Sequence changes in a minibinder against a Chroococcales nucleotidyltransferase

The target is a nucleotidyltransferase from Chroococcales.

Target sequence: MRKDGERVQDIQEAILRIEKYSIRGKNVFLQDELIQTWILHHLQIIGEASRAMSEDFVNSHPEIEWLDIADFRNVIVHEYFQKTL

Starting binder sequence: SNELKRLIRIIKSESFLYAIPALIISAIKGKKGKKASEKDIESAIKEFKKLLEEELEEEEVEDPEDLVIAFLKAMSKFIKKQKKKAAKANQ

Computed backbone of the complex, before any changes:
């Protein structure tokens, strides 16, 4: 079983990878579905990591709406796949 | 420290700050059967940037975990605000 520290590291890595592809700028991002898909993939990773946090970790950070982040991952996946098909 | 300083620079950068709010607002509007305009996207970017700056300051970030928590707090507040705005627009 994975620890909360590993979930935090997953989110940290996703941030780095989002920036890696966003560095080309907003205009490129808005016109390039591959860049959009890559960044969206890492947003999904953030949502999955957030959902996998232990109850103790979630309770220690009550200001975070964990379900909003986790549920938004599901919304992002559904809407984006419809758009790209 | 170097890792932390790099992470802070990344999440404050203009090259990072536009992507997440653009995708989030597009997904929220898409769920309602609408498209996010460029004006919607620009407004979302400004709002996310403000929330992130506020959370980074309030968290007194000392290590990468603190930064991730500040980021999640900002993302959480942003999603909540955008969902509230979307619900209000249907009235």
């Amino acid at each position: 079983m994975r620890k909360d520290g590993e979930r935090v590291q997953d989110i940290q890595e996703a941030i780095l990878r989002i920036e890696k592809y966003s560095i080309r700028g907003k205009n490129v991002f808005l016109q390039d579905e591959l860049i959009q898909t890559w960044i969206l993939h890492h947003l999904q990773i953030i949502g999955e990591a957030s959902r996998a946090m232990s109850e103790d970790f979630v309770n220690s950070h009550p200001e975070i709406e964990w379900l909003d982040i986790a549920d938004f991952r599901n919304v992002i996946v559904h809407e984006y796949f419809q758009k790209t098909l | 420290s170097n890792e932390l300083k790099r992470l802070i620079r990344i999440i404050k950068s203009e090259s990072f700050l536009y992507a997440i709010p653009a995708l989030i607002i597009s997904a929220i509007k898409g769920k309602k059967g609408k498209k996010a305009s460029e004006k919607d996207i620009e407004s979302a970017i400004k709002e996310f940037k403000k929330l992130l700056e506020e959370e980074l300051e309030e968290e007194e970030v000392e290590d990468p975990e603190d930064l991730v928590i500040a980021f999640l707090k900002a993302m959480s507040k942003f999603i909540k605000k955008q969902k509230k705005k979307a619900a209000k627009a249907n009235q």

Every structure and binding outcome described here is computed, and none is measured.

Mutant 1. The L7F, P64L variant is compared with the parent sequence, initially the starting binder, and its predicted binding is worse. In helix 1, F7 keeps the leucine's contacts with target Q12 and L16 and adds I15. In helix 4, L64 rests on target Q12, which the proline only grazes. Binder E3 loses its hydrogen bond to that glutamine, so the added bulk may crowd this patch.

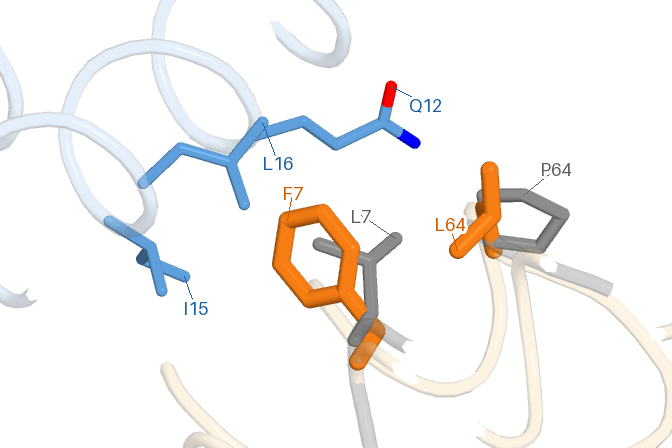
L7F and P64L near target Q12, I15 and L16, with old side chains in gray, new ones in orange and target residues in blue. Here and below, any dashes link polar atoms that lie close in one sampled model; the text follows the consensus of the predictions, so the two can differ.

Mutant 2. S13L with M75A is predicted to weaken binding relative to the parent sequence. Loop position 13 only brushes target E19 as either residue. In helix 4, M75 lightly contacts target L43 and I46, whereas alanine lightly contacts I69 and F72. Binder E3 again loses its hydrogen bond. These marginal contacts explain little, although shortening the methionine may leave a hydrophobic gap.

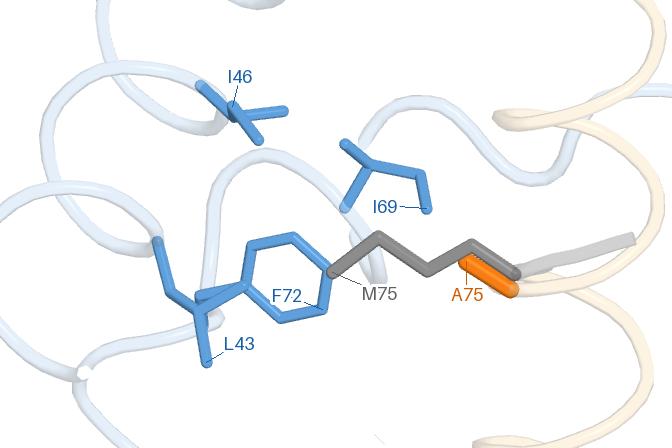
M75A with target L43, I46, I69 and F72.

Mutant 3. The next changes are E65Y and S76R, which greatly impair predicted binding. In the parent's helix 4, E65 touches target V8, and S76 lies against target I64, E65 and I69, hydrogen-bonding to the E65 backbone. The mutant shifts on the target: Y65 moves to target S22, G25, K26 and F29, and R76 forms a salt bridge with target E19. The original arrangement may not accommodate these larger residues.

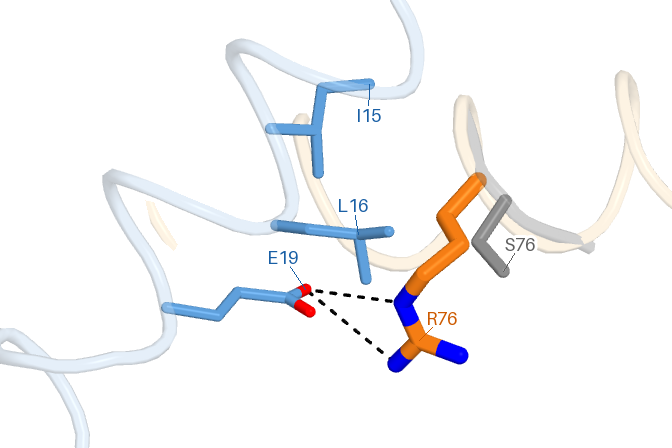
S76R with target I15, L16 and E19, with the old binder superimposed on the new pose.

Mutant 4. In predicted binding, the Y18N, I20Y variant falls far short of the parent sequence. In helix 2, Y18 hydrogen-bonds to the backbone of target S22 and G25 and lies against K26 and F29, while asparagine makes no stable contact. Y20 keeps the isoleucine's contact with target L43 but loses target I18. Removing a ring that supplies both packing and hydrogen bonding is a plausible cause.

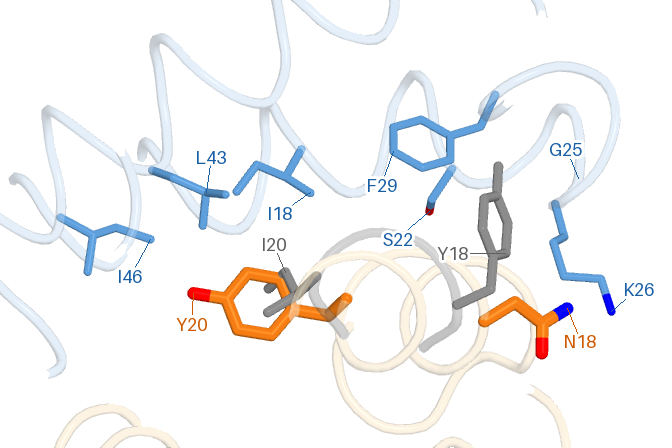
Y18N and I20Y with target I18, S22, G25, K26, F29 and L43.

Mutant 5. The I10Y, S76F variant is assessed against the parent sequence, and its computed binding is much worse. Position 10 in helix 1 contacts target E19 before and after. F76 lies against target I64, I69 and F72 but cannot make the serine's side-chain hydrogen bond. Binder F16 also loses target E19. Together with mutant 3, this suggests little room at position 76, although neither mutant isolates that change.

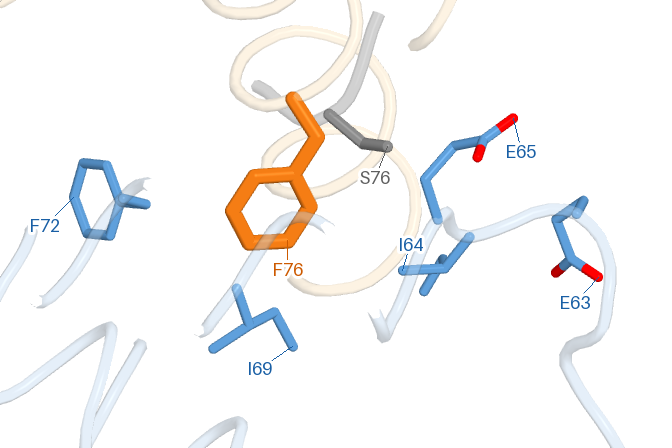
S76F with target I64, E65, I69 and F72.

Mutant 6. E42W with L72M is expected to make the binder less potent than the parent sequence. In helix 3, tryptophan still touches target K26 but gives up the glutamate's salt bridge. In helix 4, M72 retains the leucine's hydrophobic pocket of target I11, I64, W66 and I69 and adds I46, while binder S76 loses some packing. The missing charge pair or the more flexible methionine could be responsible.

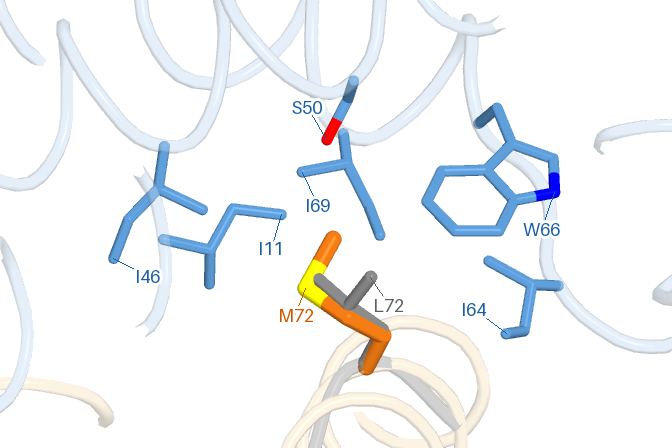
L72M with target I11, I46, I64, W66 and I69.

Mutant 7. F16Y and A22R come next, and they sharply reduce predicted binding. In helix 2, F16 covers target I15, I18 and E19, whereas tyrosine keeps only I18. R22 contacts target L30 in place of the alanine's F29, and binder Y18 loses its hydrogen bond to target S22. Both changes bring polar groups to a largely hydrophobic surface, which probably disfavors them.

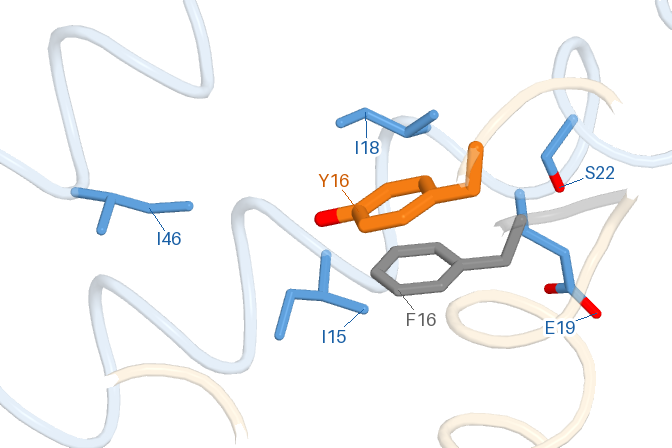
F16Y with target I15, I18, E19 and S22.

Mutant 8. The F16H, E42P variant underperforms the parent sequence by a wide margin in predicted binding. H16 makes a backbone hydrogen bond to target S22 but loses the phenylalanine's packing against target I15, I18 and E19. P42 forfeits the salt bridge to target K26 and may distort helix 3. As in mutant 7, a more polar ring seems a poor substitute at position 16.

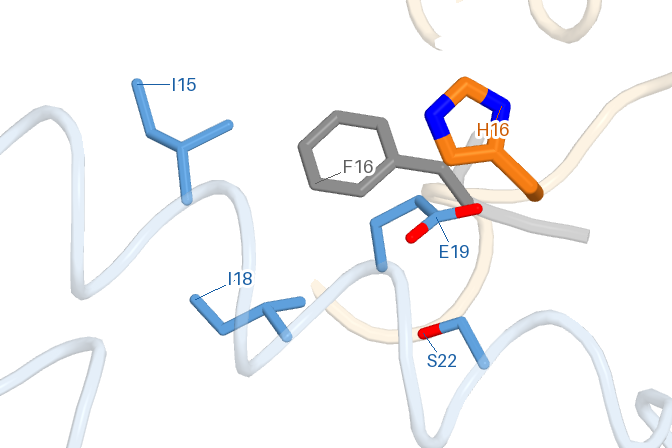
F16H with target I15, I18, E19 and S22.

Mutant 9. The R6W, V68H variant is evaluated against the parent sequence, and its predicted binding is far worse. R6 in helix 1 only skims target L16, while V68 in helix 4 sits against target V8, I11 and Q12. The mutant cannot be placed reliably, so its contacts are unknown. A larger, polar histidine may fit the valine's site badly, but the tryptophan could also contribute.

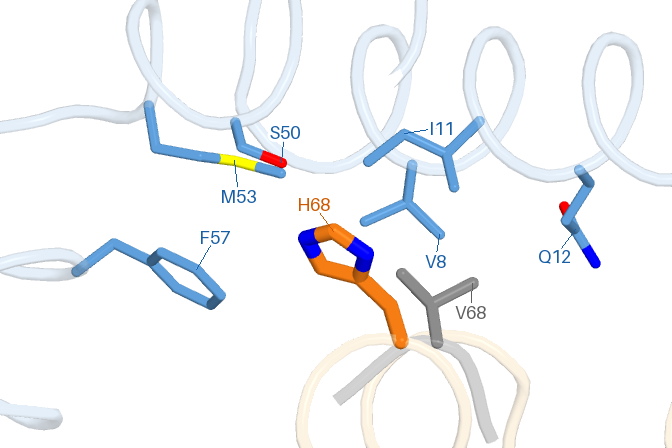
V68H with target V8, I11 and Q12.

Mutant 10. L7F with S15L is predicted to leave the binder much less potent than the parent sequence. F7 touches target Q12 and I15 but loses L16. In helix 2, S15 contacts target I23 and makes a backbone hydrogen bond to S22; leucine instead presses against target S22, F29 and I39. Binder Y18 loses its hold on target S22, suggesting that the leucine displaces it.

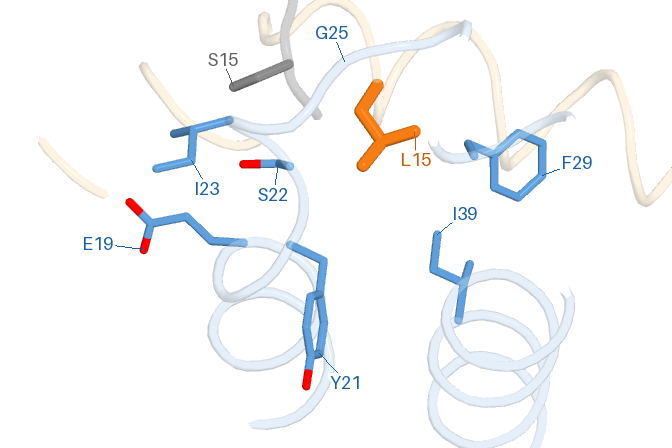
S15L with target S22, I23, F29 and I39.

Mutant 11. The next pair, E3I and L23Y, is highly detrimental to predicted binding. In helix 1, isoleucine gives up the glutamate's hydrogen bond to target Q12 and finds no lasting contact. In helix 2, L23 nestles among target F29, I39, L40 and L43, while tyrosine retains only L40 and L43. Binder Y18 loses its hydrogen bonds, so the bulkier residue may be pushing helix 2 out of position.

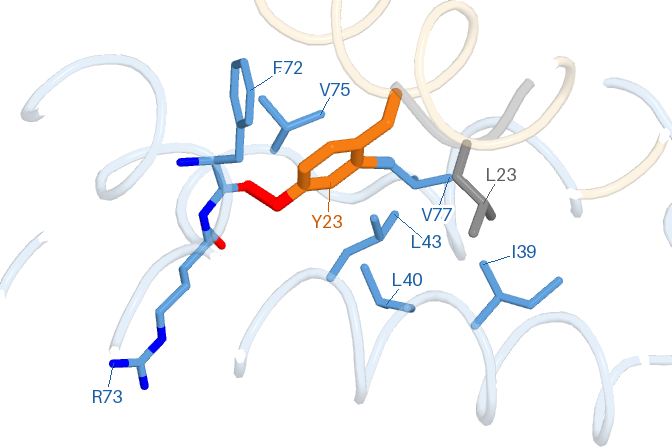
L23Y with target I39, L40 and L43.

Mutant 12. The predicted binding of the I10T, A22M variant parallels that of the parent sequence, which is retained. T10 keeps target E19 and adds I15 and L16, and M22 extends from target F29 to K26 and L30. The wider contact brings no net gain. Binder E3 loses its hydrogen bond to target Q12 here too, so that loss probably does not explain the earlier declines by itself.

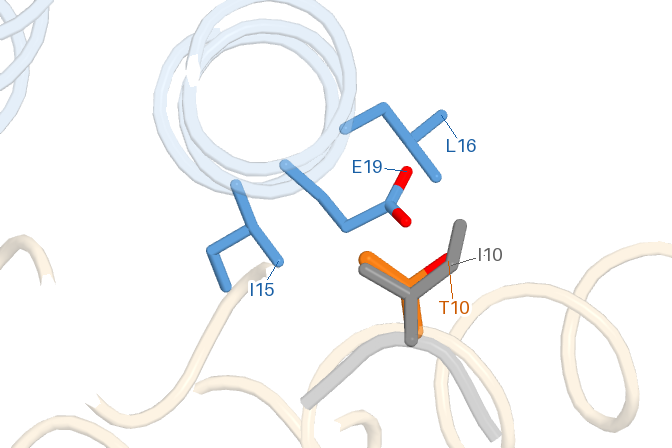
I10T with target I15, L16 and E19.

Mutant 13. The I10V, I24V variant is compared with the parent sequence, and its predicted binding is better. V10 contacts target L16 as well as E19, while V24 in helix 2 keeps the isoleucine's contact with target F72. Binder R6, S15 and A27 gain contacts with target L16, E19 and E79, respectively. The shorter side chains may let the helices settle closer, although their effects cannot be separated. This mutant becomes the parent sequence.

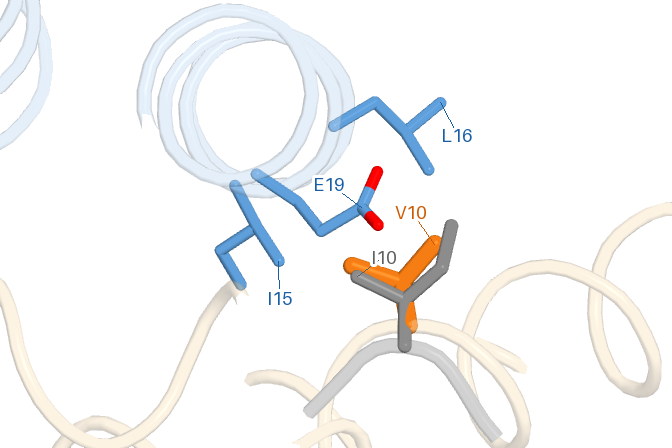
I10V with target I15, L16 and E19.

Mutant 14. K31Q with L72Y is expected to bind far less strongly than the new parent sequence. In helix 2, Q31 touches target V75 and loses the lysine's packing and backbone hydrogen bond with target E79. Y72 keeps the leucine's pocket and hydrogen-bonds to the backbone of target I46 and S50. However, binder V10, S15 and A19 lose contacts, suggesting that the large ring is accommodated at a cost elsewhere.

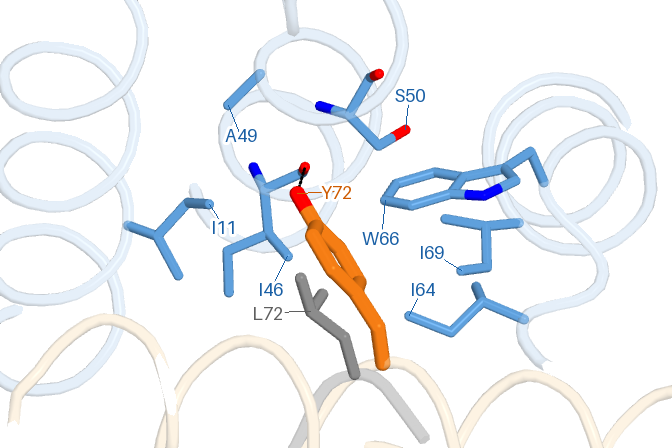
L72Y with target I11, I46, S50, I64, W66 and I69.

Mutant 15. A19P and G30A are tested next, and they improve predicted binding. Early in helix 2, A19 touches target I39, and the proline ring additionally reaches target I18 and F29. Farther along, A30 remains peripheral, brushing target Y80 and T84 as well as E79 and K83. Binder L23 and S26 gain target I76 and Y80, respectively. Proline may fill a hydrophobic recess, while alanine may stabilize the helix. Both changes are carried into the parent sequence.

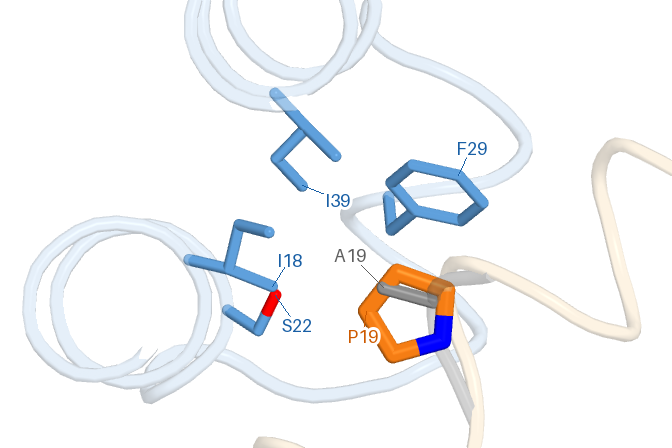
A19P with target I18, F29 and I39.

Mutant 16. The R6H, A27M variant roughly matches the parent sequence in predicted binding and is not adopted. H6 has only a faint contact with target L16, where the arginine rests more firmly. In helix 2, M27 extends from the alanine's partner, target I76, to V75 and E79, while binder I20 loses target F72. These gains and losses may cancel.

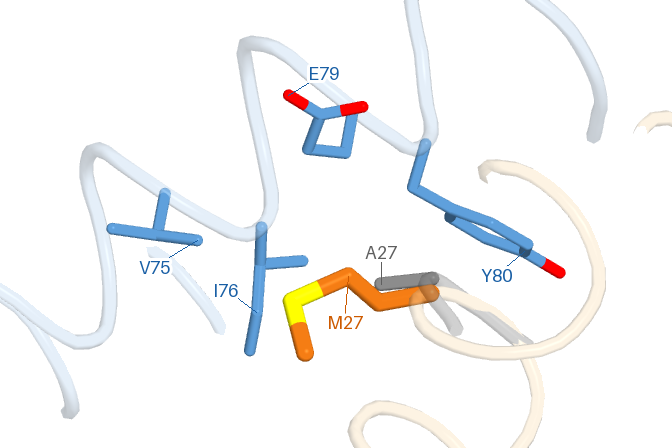
A27M with target V75, I76 and E79.

Mutant 17. The A27M, S76G variant is assessed against the parent sequence, and its computed binding is about equivalent, so the parent stays. M27 now contacts target L40, F72, V75 and E79 instead of I76. G76 loses the serine's hydrogen bond to target E65 and only skims the surface. Unless the methionine compensates, small size may matter more at position 76 than the hydrogen bond.

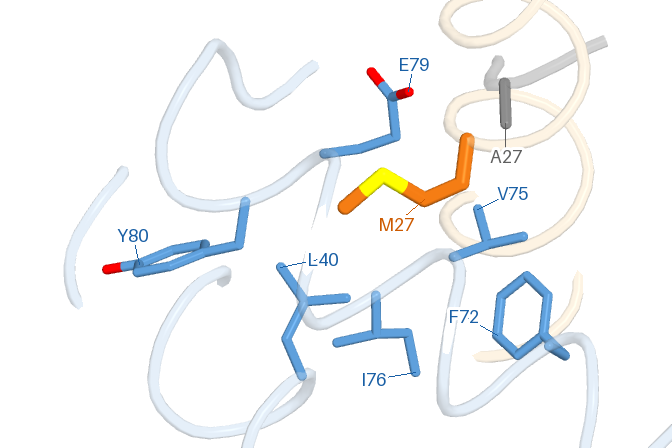
A27M with target L40, F72, V75, I76 and E79.

Mutant 18. E3Y with L72V is predicted to render the binder much less potent than the parent sequence. Y3 trades the hydrogen bond to target Q12 for packing against Q12 and L16. V72 keeps target I64, W66 and I69 but no longer reaches I11, and binder V10 and S15 lose contacts. Valine may underfill the pocket. With mutants 6 and 14, this suggests a preference for leucine's particular size and shape.

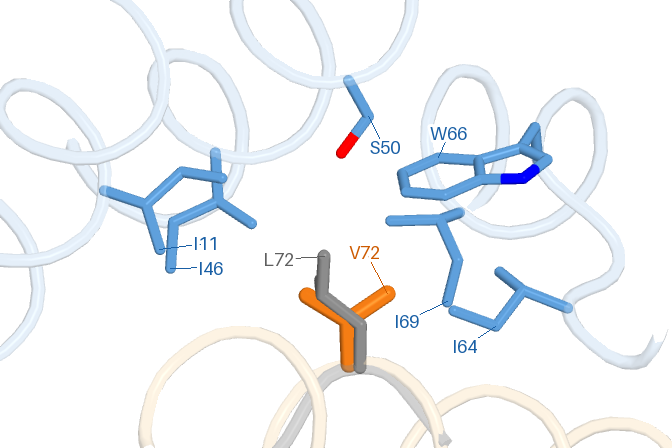
L72V with target I11, I64, W66 and I69.

The best design overall is mutant 15, which carries I10V, I24V, A19P and G30A. It is predicted to bind better than the starting binder, and its interface is modelled with confidence.

Final binder sequence: SNELKRLIRVIKSESFLYPIPALVISAIKAKKGKKASEKDIESAIKEFKKLLEEELEEEEVEDPEDLVIAFLKAMSKFIKKQKKKAAKANQ

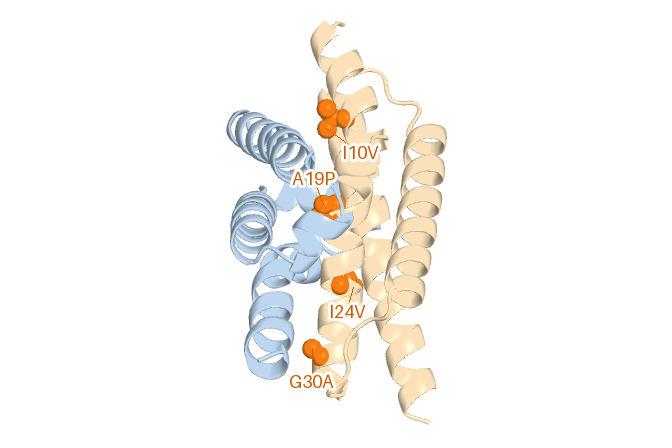
The final complex, with the target in pale blue, the binder in pale orange and the side chains that differ from the start as orange spheres.

The predictions favor closely fitting hydrophobic side chains on binder helices 2 and 4, though every change is paired and preferences at single positions are inferred. Helix 2 does best with phenylalanine at 16 against target I15 and I18, tyrosine at 18 for the backbone of target S22 and G25, and leucine at 23 against target F29, L40 and I76. Helix 4 does best with valine at 68 against target V8 and I11, and leucine at 72 among target I11, I64, W66 and I69. Salt bridges accompany this core, joining binder E42, K73, K80 and K83 to target K26, E63, E65 and D68, respectively, although only position 42 is varied.

Around these anchors, the predictions favor compact residues: valine at binder positions 10 and 24, proline at 19, alanine at 30, serine at 15, and serine or glycine at 76. Methionine at 22 or 27 appears tolerated without evident benefit. The predictions argue against more polar rings at 16, histidine at 68, added bulk at 7, 15, 23 or 76, and replacing Y18 or L72. New contacts at a changed position are a poor guide when established ones are lost elsewhere.